# Design review of a nanobody against a DUF1874 domain-containing protein

Target, a DUF1874 domain-containing protein from Acidithiobacillaceae (possibly a single domain): MTIYLFNTAILTDYGTWRLSGPVAVTAVQELLHEGFQSAIGHQTTADYLTEILQLPIPLARIDAHLQVGDRAIVYRLHERQREGHLLSLAELRSTPFSFALLERLI

Starting nanobody: DVQLVESGGGLVQAGGSLGLSCAASGTHFSIDYMGWYRQAPGKQREMVATSNSGGRIIYADSAKGRFTISRDNAKNTVYLQMNSLKPEDTAVYYCNYMITDENGRYYAYWGQGTQVTVSS

A model of the two together, with the target as the first chain:
Amino acid sequence: MTIYLFNTAILTDYGTWRLSGPVAVTAVQELLHEGFQSAIGHQTTADYLTEILQLPIPLARIDAHLQVGDRAIVYRLHERQREGHLLSLAELRSTPFSFALLERLI
Amino acid sequence: DVQLVESGGGLVQAGGSLGLSCAASGTHFSIDYMGWYRQAPGKQREMVATSNSGGRIIYADSAKGRFTISRDNAKNTVYLQMNSLKPEDTAVYYCNYMITDENGRYYAYWGQGTQVTVSS
């Protein structure tokens, strides 16, 4: 069973999925404690997540494929992003966000 | 498996200095991040400084200008030099290693902690 860290809710296969939340930062920290696969592809996002989660969040571009029983913590910004625009660290700090839990059930 | 051993904690007067070290032992591992976190009584654990294998370093604002992280990759050892210590630096200091498997999965390892006490 693998825990992923995503910056968007990605359904990697047909199936039954559950998206739930918001998930408190302390709960995210506990879920990531035993190891995780990062899928955070931009350094400024990884830096901000390191700051708010108090855990190093590595930059990683992966081809994720969640199996049944796998979960993802999803970092969700509550503002629509302009195509091609990468938020600075200052912009990320001022942008409302939440964490969600994505689970593959079937 | 991986074992982390911290040393260098103790009692020091405000304005003083203290050096911490943490060594990793065990078999076959790829270490990416080495860092230091601290936890004062009644507070959440917080980052102090971390360094990745590529030489990128992040300091907490409270540590900038006073603390210096360094690492010796040959010895799998991370150091924290703490200067100009203040009573609010009093905490248990934990080393953290982020170790990757061959698939890029990260596993967090934590030491048992070393007490740093700064008296006024």

The site included a target strand, Phe36 to Ser38, a largely nonpolar loop from Gln54 to Pro58, and a helix bearing Gln43, Asp47 and Thr50. The nanobody's CDR3 lay along the strand and reached the loop, which CDR1 and the framework also touched, while CDR2 faced the helix. Residue numbers run sequentially along each chain and follow no antibody scheme.

All structures and outcomes were computed, with designs compared by interface scores and nothing measured in the laboratory. Each variant was built on the incumbent, the best design up to that point.

## R105K and Y107D

The variant carrying R105K and Y107D ranked worse than the starting design. Binder Arg105 had rested against target Gln37 and hydrogen-bonded to it through the backbone, while binder Tyr107 had covered target Gly35. The variant could not be placed reliably on the target, so its contacts offered no explanation.

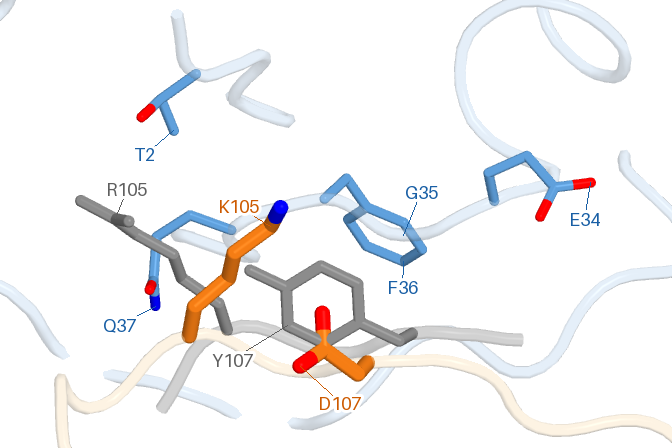
R105K and Y107D are shown with old side chains in gray, new ones in orange, and target Thr2, Glu34, Gly35, Phe36 and Gln37 in blue. Here and below, any dashes link polar atoms that lie close in one sampled model; some don't hold up in repeat predictions, and the text doesn't count them.

## R56L and G104A

With R56L and G104A, predicted binding was much weaker, and no dependable complex emerged. Binder Arg56 had lain against target Gln43 and formed a salt bridge with Asp47, and the backbone of binder Gly104 had bonded to target Gln37. Leucine offers a carboxylate no polar partner, a plausible cost, although alanine may also have constrained CDR3.

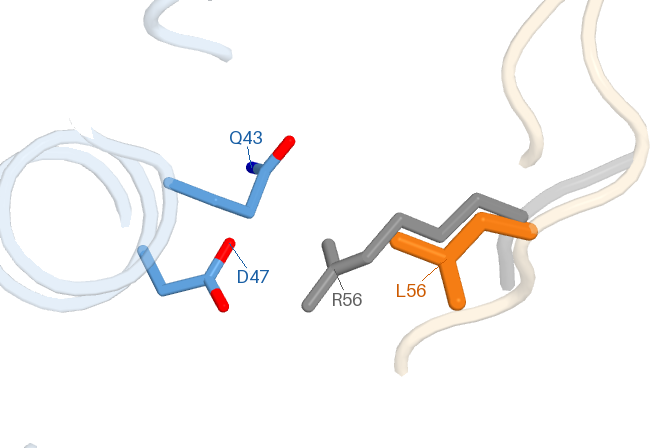
R56L is overlaid on the incumbent's pose beside target Gln43 and Asp47.

## R56Y and I58N

R56Y with I58N was far inferior by the score. Tyrosine removed the charge that had paired with target Asp47, and asparagine replaced an isoleucine that had grazed target Asp47 and Thr50. A rigid ring may have fitted poorly against this helix, but the binding geometry was too uncertain to tell.

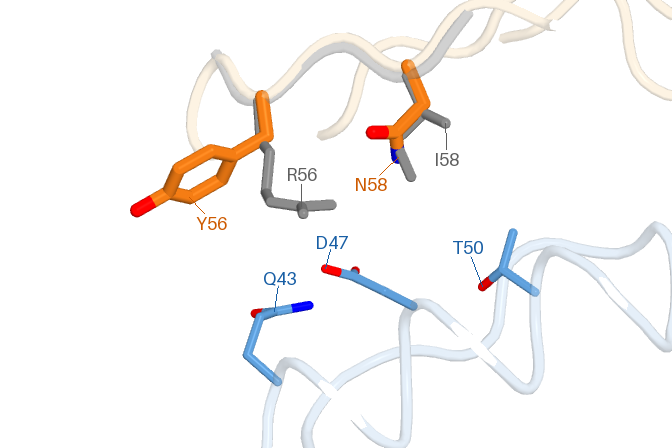
R56Y and I58N are superimposed on the incumbent's pose near target Gln43, Asp47 and Thr50.

## Y33N and Y107R

Y33N together with Y107R was predicted to be harmful. Binder Tyr33 had leaned on target Pro56 and Pro58, and binder Tyr107 on target Gly35. Aromatic rings stack well on prolines, so losing Tyr33 may have mattered, though the variant gave no trustworthy structure to check.

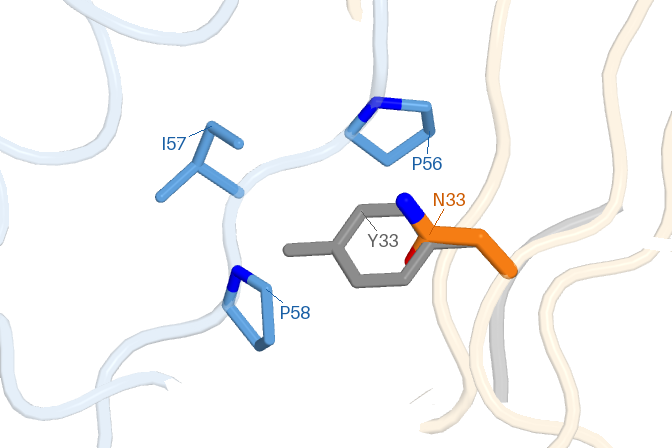
Y33N is laid onto the incumbent's pose with target Pro56, Ile57 and Pro58.

## I58V and Y106E

The modelled interaction got much weaker with I58V and Y106E, and the nanobody's placement became uncertain. Binder Tyr106 had paired its backbone with target Phe36 and packed against Pro58. Putting a charge by that nonpolar surface seemed a likelier cause than trimming binder Ile58, which had only brushed the helix.

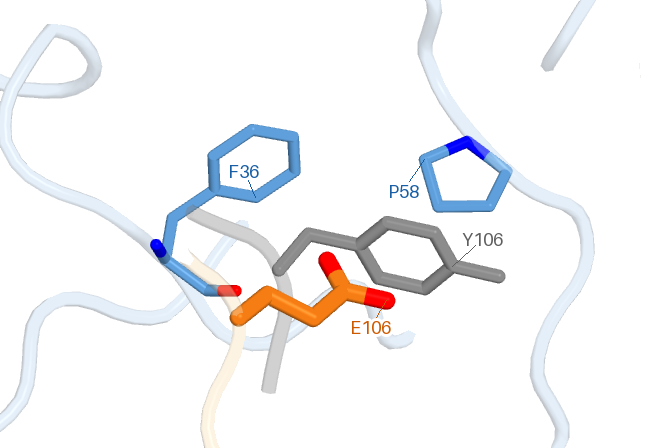
Y106E is overlaid on the incumbent's pose next to target Phe36 and Pro58.

## R105Q and Y106I

R105Q and Y106I ranked far worse, without a reliable docking arrangement. The two original residues had held CDR3 against target Phe36 and Gln37, with Tyr106 also reaching target Pro58. Isoleucine is nonpolar but branched, so position 106 may have needed a flat ring, though R105Q could have shared the blame.

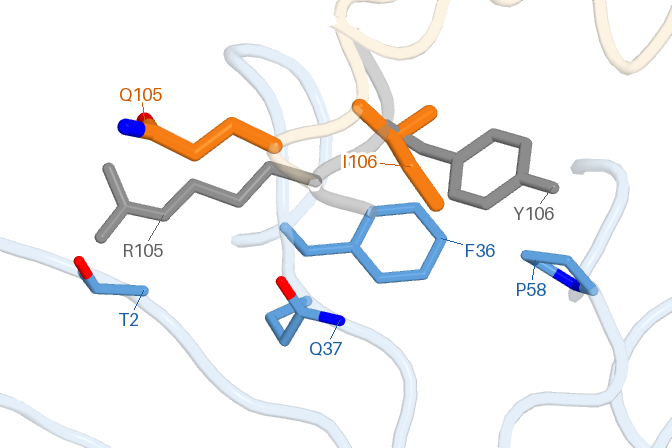
Y106I and R105Q are placed on the incumbent's pose with target Thr2, Phe36, Gln37 and Pro58.

## M98L and G104H

M98L and G104H ranked better than the starting design, and this variant became the incumbent. Binder Met98 had touched target Phe36, Leu55 and Pro56, whereas Leu98 sat against Pro56 and Pro58. Binder His104 only skimmed target Phe36 and Gln37, and the backbone hydrogen bond to Gln37 passed from binder Gly104 to Asn103. Leucine may have suited the prolines, or CDR3 may have settled more favorably; neither mutation was tested alone.

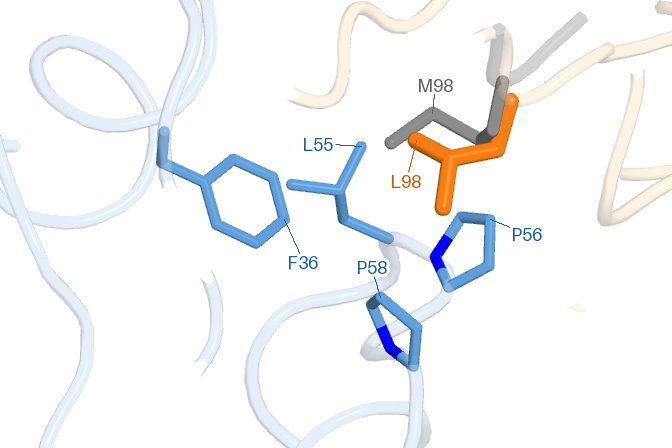
M98L is shown among target Phe36, Leu55, Pro56 and Pro58.

## E102S and A108S

E102S with A108S was predicted to be helpful, and both mutations were carried forward. Binder position 102 had no persistent target contact before or after. Binder Ala108 had lightly touched target Leu55, and Ser108 extended that faint contact to His33 and Pro56. Such small changes did not clearly explain the gain.

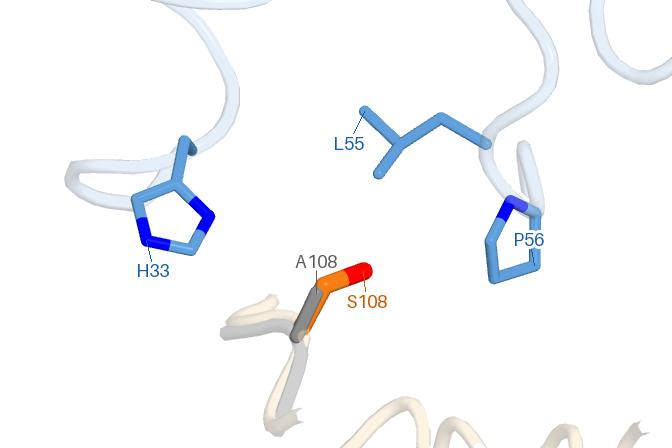
A108S appears beside target His33, Leu55 and Pro56.

## T100R and R105W

T100R and R105W left predicted binding about the same and were not retained. Binder position 100 made no lasting contact with either side chain. Binder Trp105 spread over target Thr2, Gly35, Phe36 and Gln37, where arginine had met only Gln37, yet the wider coverage brought the pair no net advantage.

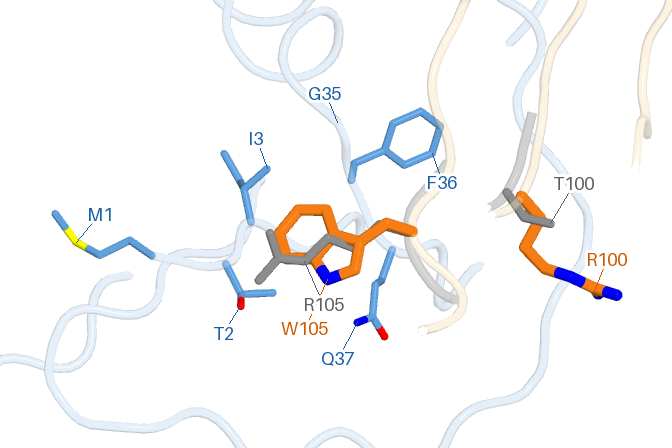
R105W and T100R are shown with target Met1, Thr2, Ile3, Gly35, Phe36 and Gln37.

## N96I and Y106Q

The N96I and Y106Q variant was far inferior by the score and lacked a credible bound structure. Binder Asn96 had touched target Pro56, while binder Tyr106 had lain against target Phe36 and Pro58. Glutamine can make the same backbone bond as tyrosine, so the missing ring was a reasonable suspect, with the effect of N96I unresolved.

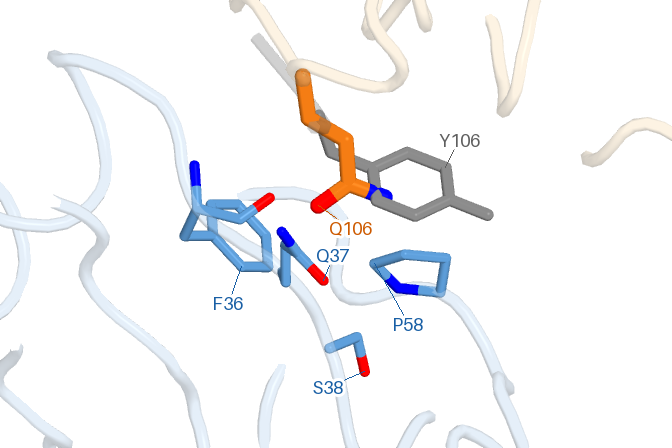
Y106Q is superimposed on the incumbent's pose near target Phe36, Gln37, Ser38 and Pro58.

## R56I and Y107S

R56I plus Y107S was predicted to be very harmful. Isoleucine could not replace the salt bridge to target Asp47, and serine offered little of the surface that binder Tyr107 had laid over target Glu34 and Gly35. No firm pose was obtained, but the result was consistent with a need for polarity at binder position 56.

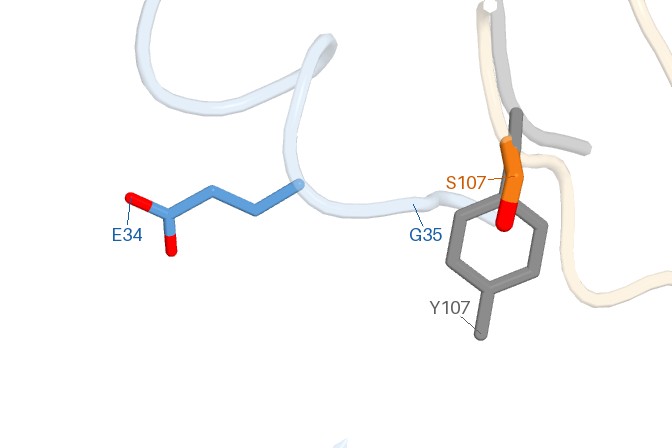
Y107S is laid onto the incumbent's pose beside target Glu34 and Gly35.

## L98F and Y106F

Predicted binding was much weaker with L98F and Y106F, and the complex was poorly defined. Binder Leu98 and Tyr106 had both contacted target Pro58, also reaching Pro56 and Phe36 respectively. A larger residue at 98 may have crowded this shared space, although this variant alone could not exclude a role for the lost hydroxyl.

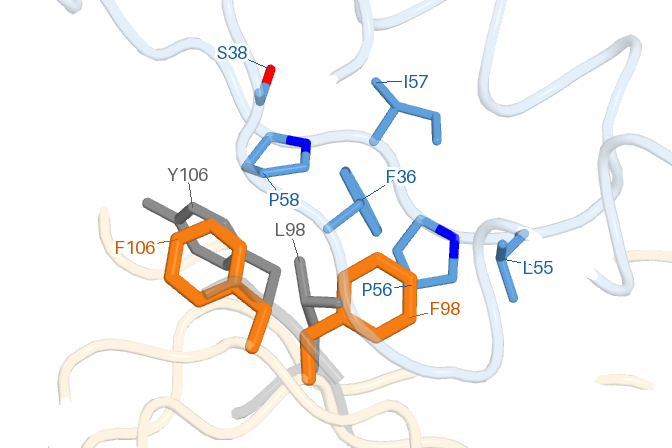
Y106F and L98F are overlaid on the incumbent's pose with target Phe36, Ser38, Leu55, Pro56, Ile57 and Pro58.

## R56N and S108Y

The modelled interaction got much stronger with R56N and S108Y, and this variant became the incumbent. Where serine had made only glancing contact, binder Tyr108 nestled among target Leu32, His33, Phe36, Leu55 and Pro56 and hydrogen-bonded to the Pro56 backbone. Binder Asn56 stayed against target Gln43 and replaced the salt bridge to Asp47 with a hydrogen bond.

Elsewhere, binder Trp110 gained a hydrogen bond to target His33 and contact with Leu55, binder Ile58 settled onto target Thr50, and binder Tyr33 left target Pro58. Filling a mostly nonpolar hollow while satisfying a backbone group was the likeliest source of the gain, though the two mutations were not separated.

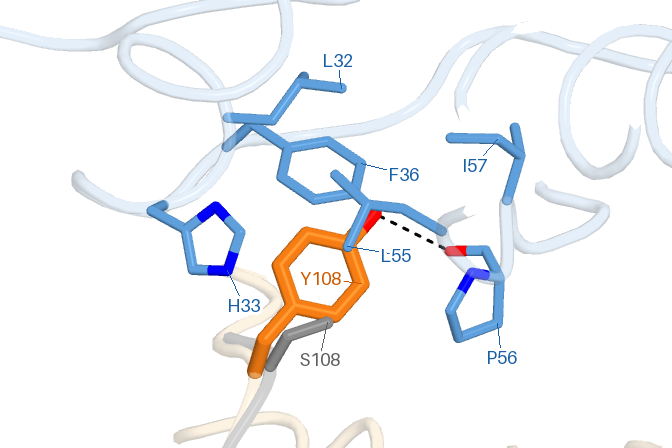
S108Y is shown among target Leu32, His33, Phe36, Leu55, Pro56 and Ile57.

## N56Q and Y108Q

N56Q and Y108Q ranked far worse than the new incumbent and gave no convincing pose. Glutamine at 108 could still form hydrogen bonds but had no ring to set against target Leu32, Phe36 and Leu55. The longer amide at binder position 56 may also have disturbed the bond to target Asp47.

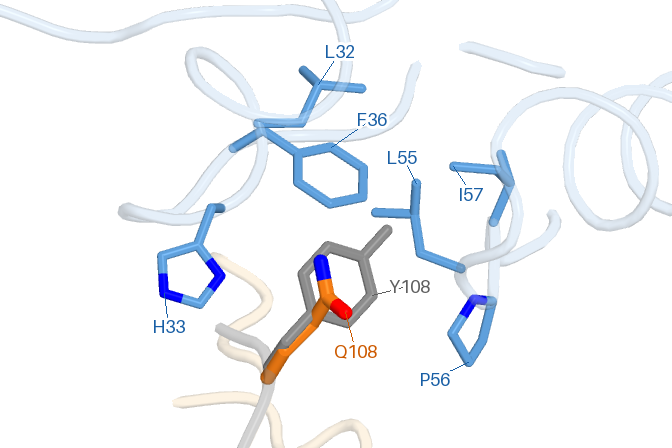
Y108Q appears with target Leu32, His33, Phe36, Leu55, Pro56 and Ile57.

## I58L and Y108R

Combining I58L with Y108R was predicted to be very harmful. Leucine reshaped a side chain that had rested on target Asp47 and Thr50, and arginine brought a charge to the hollow that binder Tyr108 had filled. Burying that charge was probably costly, although the bound arrangement remained unclear.

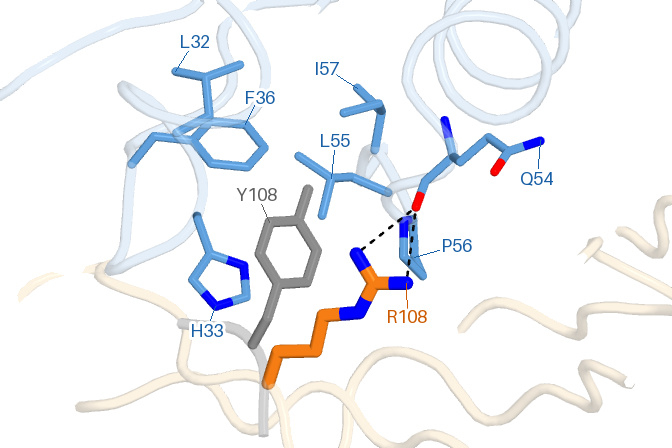
Y108R is drawn with target Leu32, His33, Phe36, Gln54, Leu55, Pro56 and Ile57.

## R105Q and Y108K

R105Q with Y108K made predicted binding much weaker and left the nanobody without a well-defined position. Binder Arg105 had been hydrogen-bonded to target Thr2, a bond that may have been lost. More probably, a flexible, charged lysine was a poor substitute for the ring beside target Phe36 and Leu55.

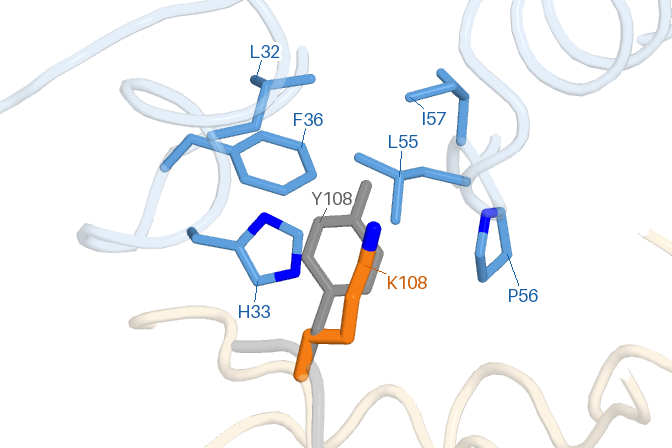
Y108K is overlaid on the incumbent's pose among target Leu32, His33, Phe36, Leu55, Pro56 and Ile57.

## N56R and Y107D

N56R and Y107D were together predicted to be harmless, ranking about level with the incumbent, which stayed. Binder Arg56 restored the salt bridge to target Asp47, while binder Asp107 scarcely reached target Glu34 and Gly35. Binder Arg105 picked up contact with Gly35 and a bond to the Glu34 backbone. Binder Ile58 lost its packing against the helix, and binder Asn96 left target Pro56.

Neither Asn56 nor Tyr107 was therefore indispensable in this setting, which supported Tyr108 as the main source of the earlier gain.

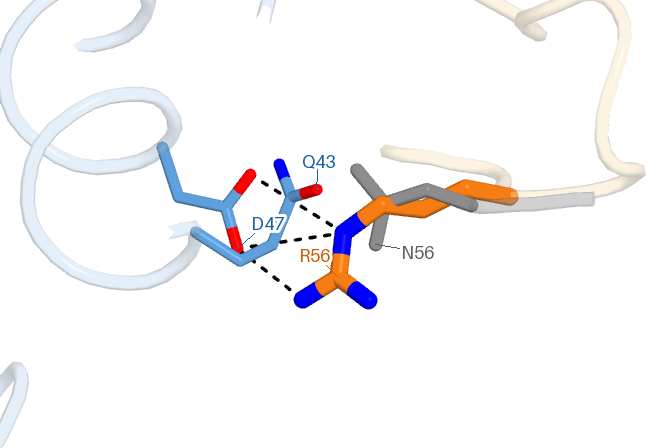
N56R is shown beside target Gln43 and Asp47.

## I58V and Y108W

I58V and Y108W were far inferior by the score. Binder Trp108 kept the same packing partners as tyrosine and the bond to the target Pro56 backbone. However, binder Val58 only grazed target Asp47 and no longer met Thr50, and binder Trp110 lost its bond to target His33. New contacts from binder Tyr33 to target Ile57 and binder Tyr37 to target Pro56 did not compensate. The larger ring may have shifted the interface, but the contacts only partly explained so large a drop.

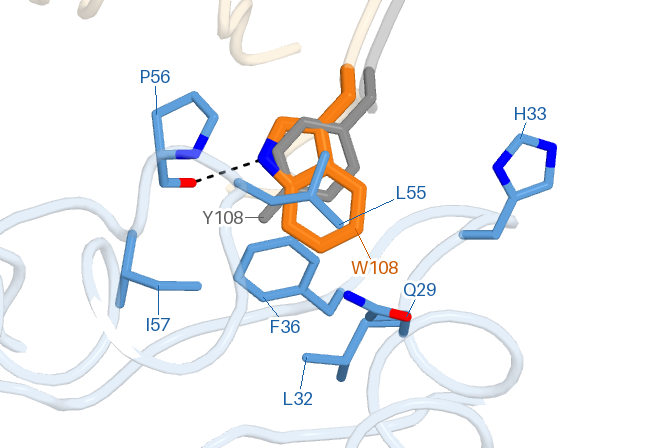
Y108W appears among target Gln29, Leu32, His33, Phe36, Leu55, Pro56 and Ile57.

## L98V and Y106F

With L98V and Y106F, the modelled interaction was essentially unchanged, and the incumbent was kept. Binder Val98 held target Pro56 but lost Pro58. Binder Phe106 preserved the tyrosine's backbone bond and packing and added target Ser38, while binder Tyr33 and Tyr37 gained bonds to the backbones of target Ile57 and Gln54 respectively. The hydroxyl at 106 thus appeared dispensable, pointing to L98F as the likelier problem in the earlier pairing.

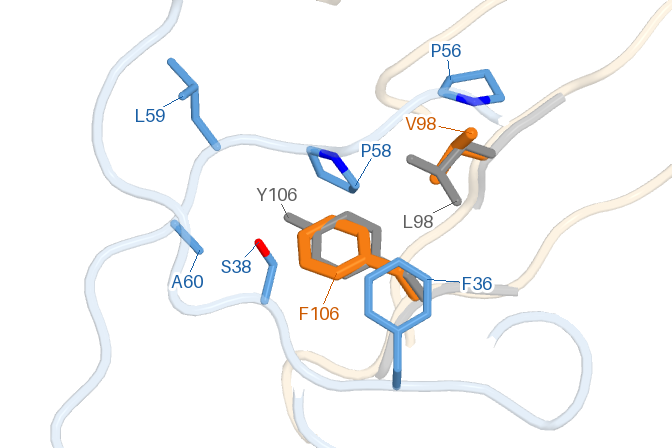
Y106F and L98V are shown with target Phe36, Ser38, Pro56, Pro58, Leu59 and Ala60.

## The resulting design and what the predictions favored

The best design was the variant that introduced R56N and S108Y. It ranked far better than the start, from which it differed by R56N, M98L, E102S, G104H and A108Y.

Final nanobody: DVQLVESGGGLVQAGGSLGLSCAASGTHFSIDYMGWYRQAPGKQREMVATSNSGGNIIYADSAKGRFTISRDNAKNTVYLQMNSLKPEDTAVYYCNYLITDSNHRYYYYWGQGTQVTVSS

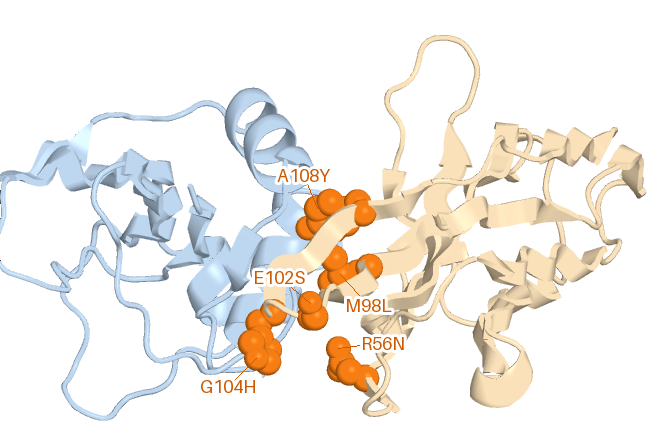
The final complex shows the target in pale blue and the nanobody in pale orange, with side chains that differ from the start as orange spheres.

Above all, the predictions favored tyrosine at binder position 108, filling the hollow lined by target Leu32, His33, Phe36, Leu55 and Pro56, with binder Trp110 alongside. They also favored tyrosine or phenylalanine at binder position 106, against target Phe36 and Pro58, and a modest aliphatic residue, leucine or valine, at 98 against target Pro56. At position 56, asparagine or arginine supplied a polar partner for target Asp47. Binder Tyr33, Tyr37, Met47 and Asn96 supported the target loop, and binder Ile58 the helix. Positions 105 and 107 tolerated change in some settings.

Because mutations came in pairs, the choices to avoid remained inferences. The predictions went against glutamine, arginine, lysine or tryptophan at 108, nonaromatic residues at 106, phenylalanine at 98, and leucine, isoleucine or tyrosine at 56. Every variant that replaced Ile58 also ranked far worse, though always alongside another suspect mutation.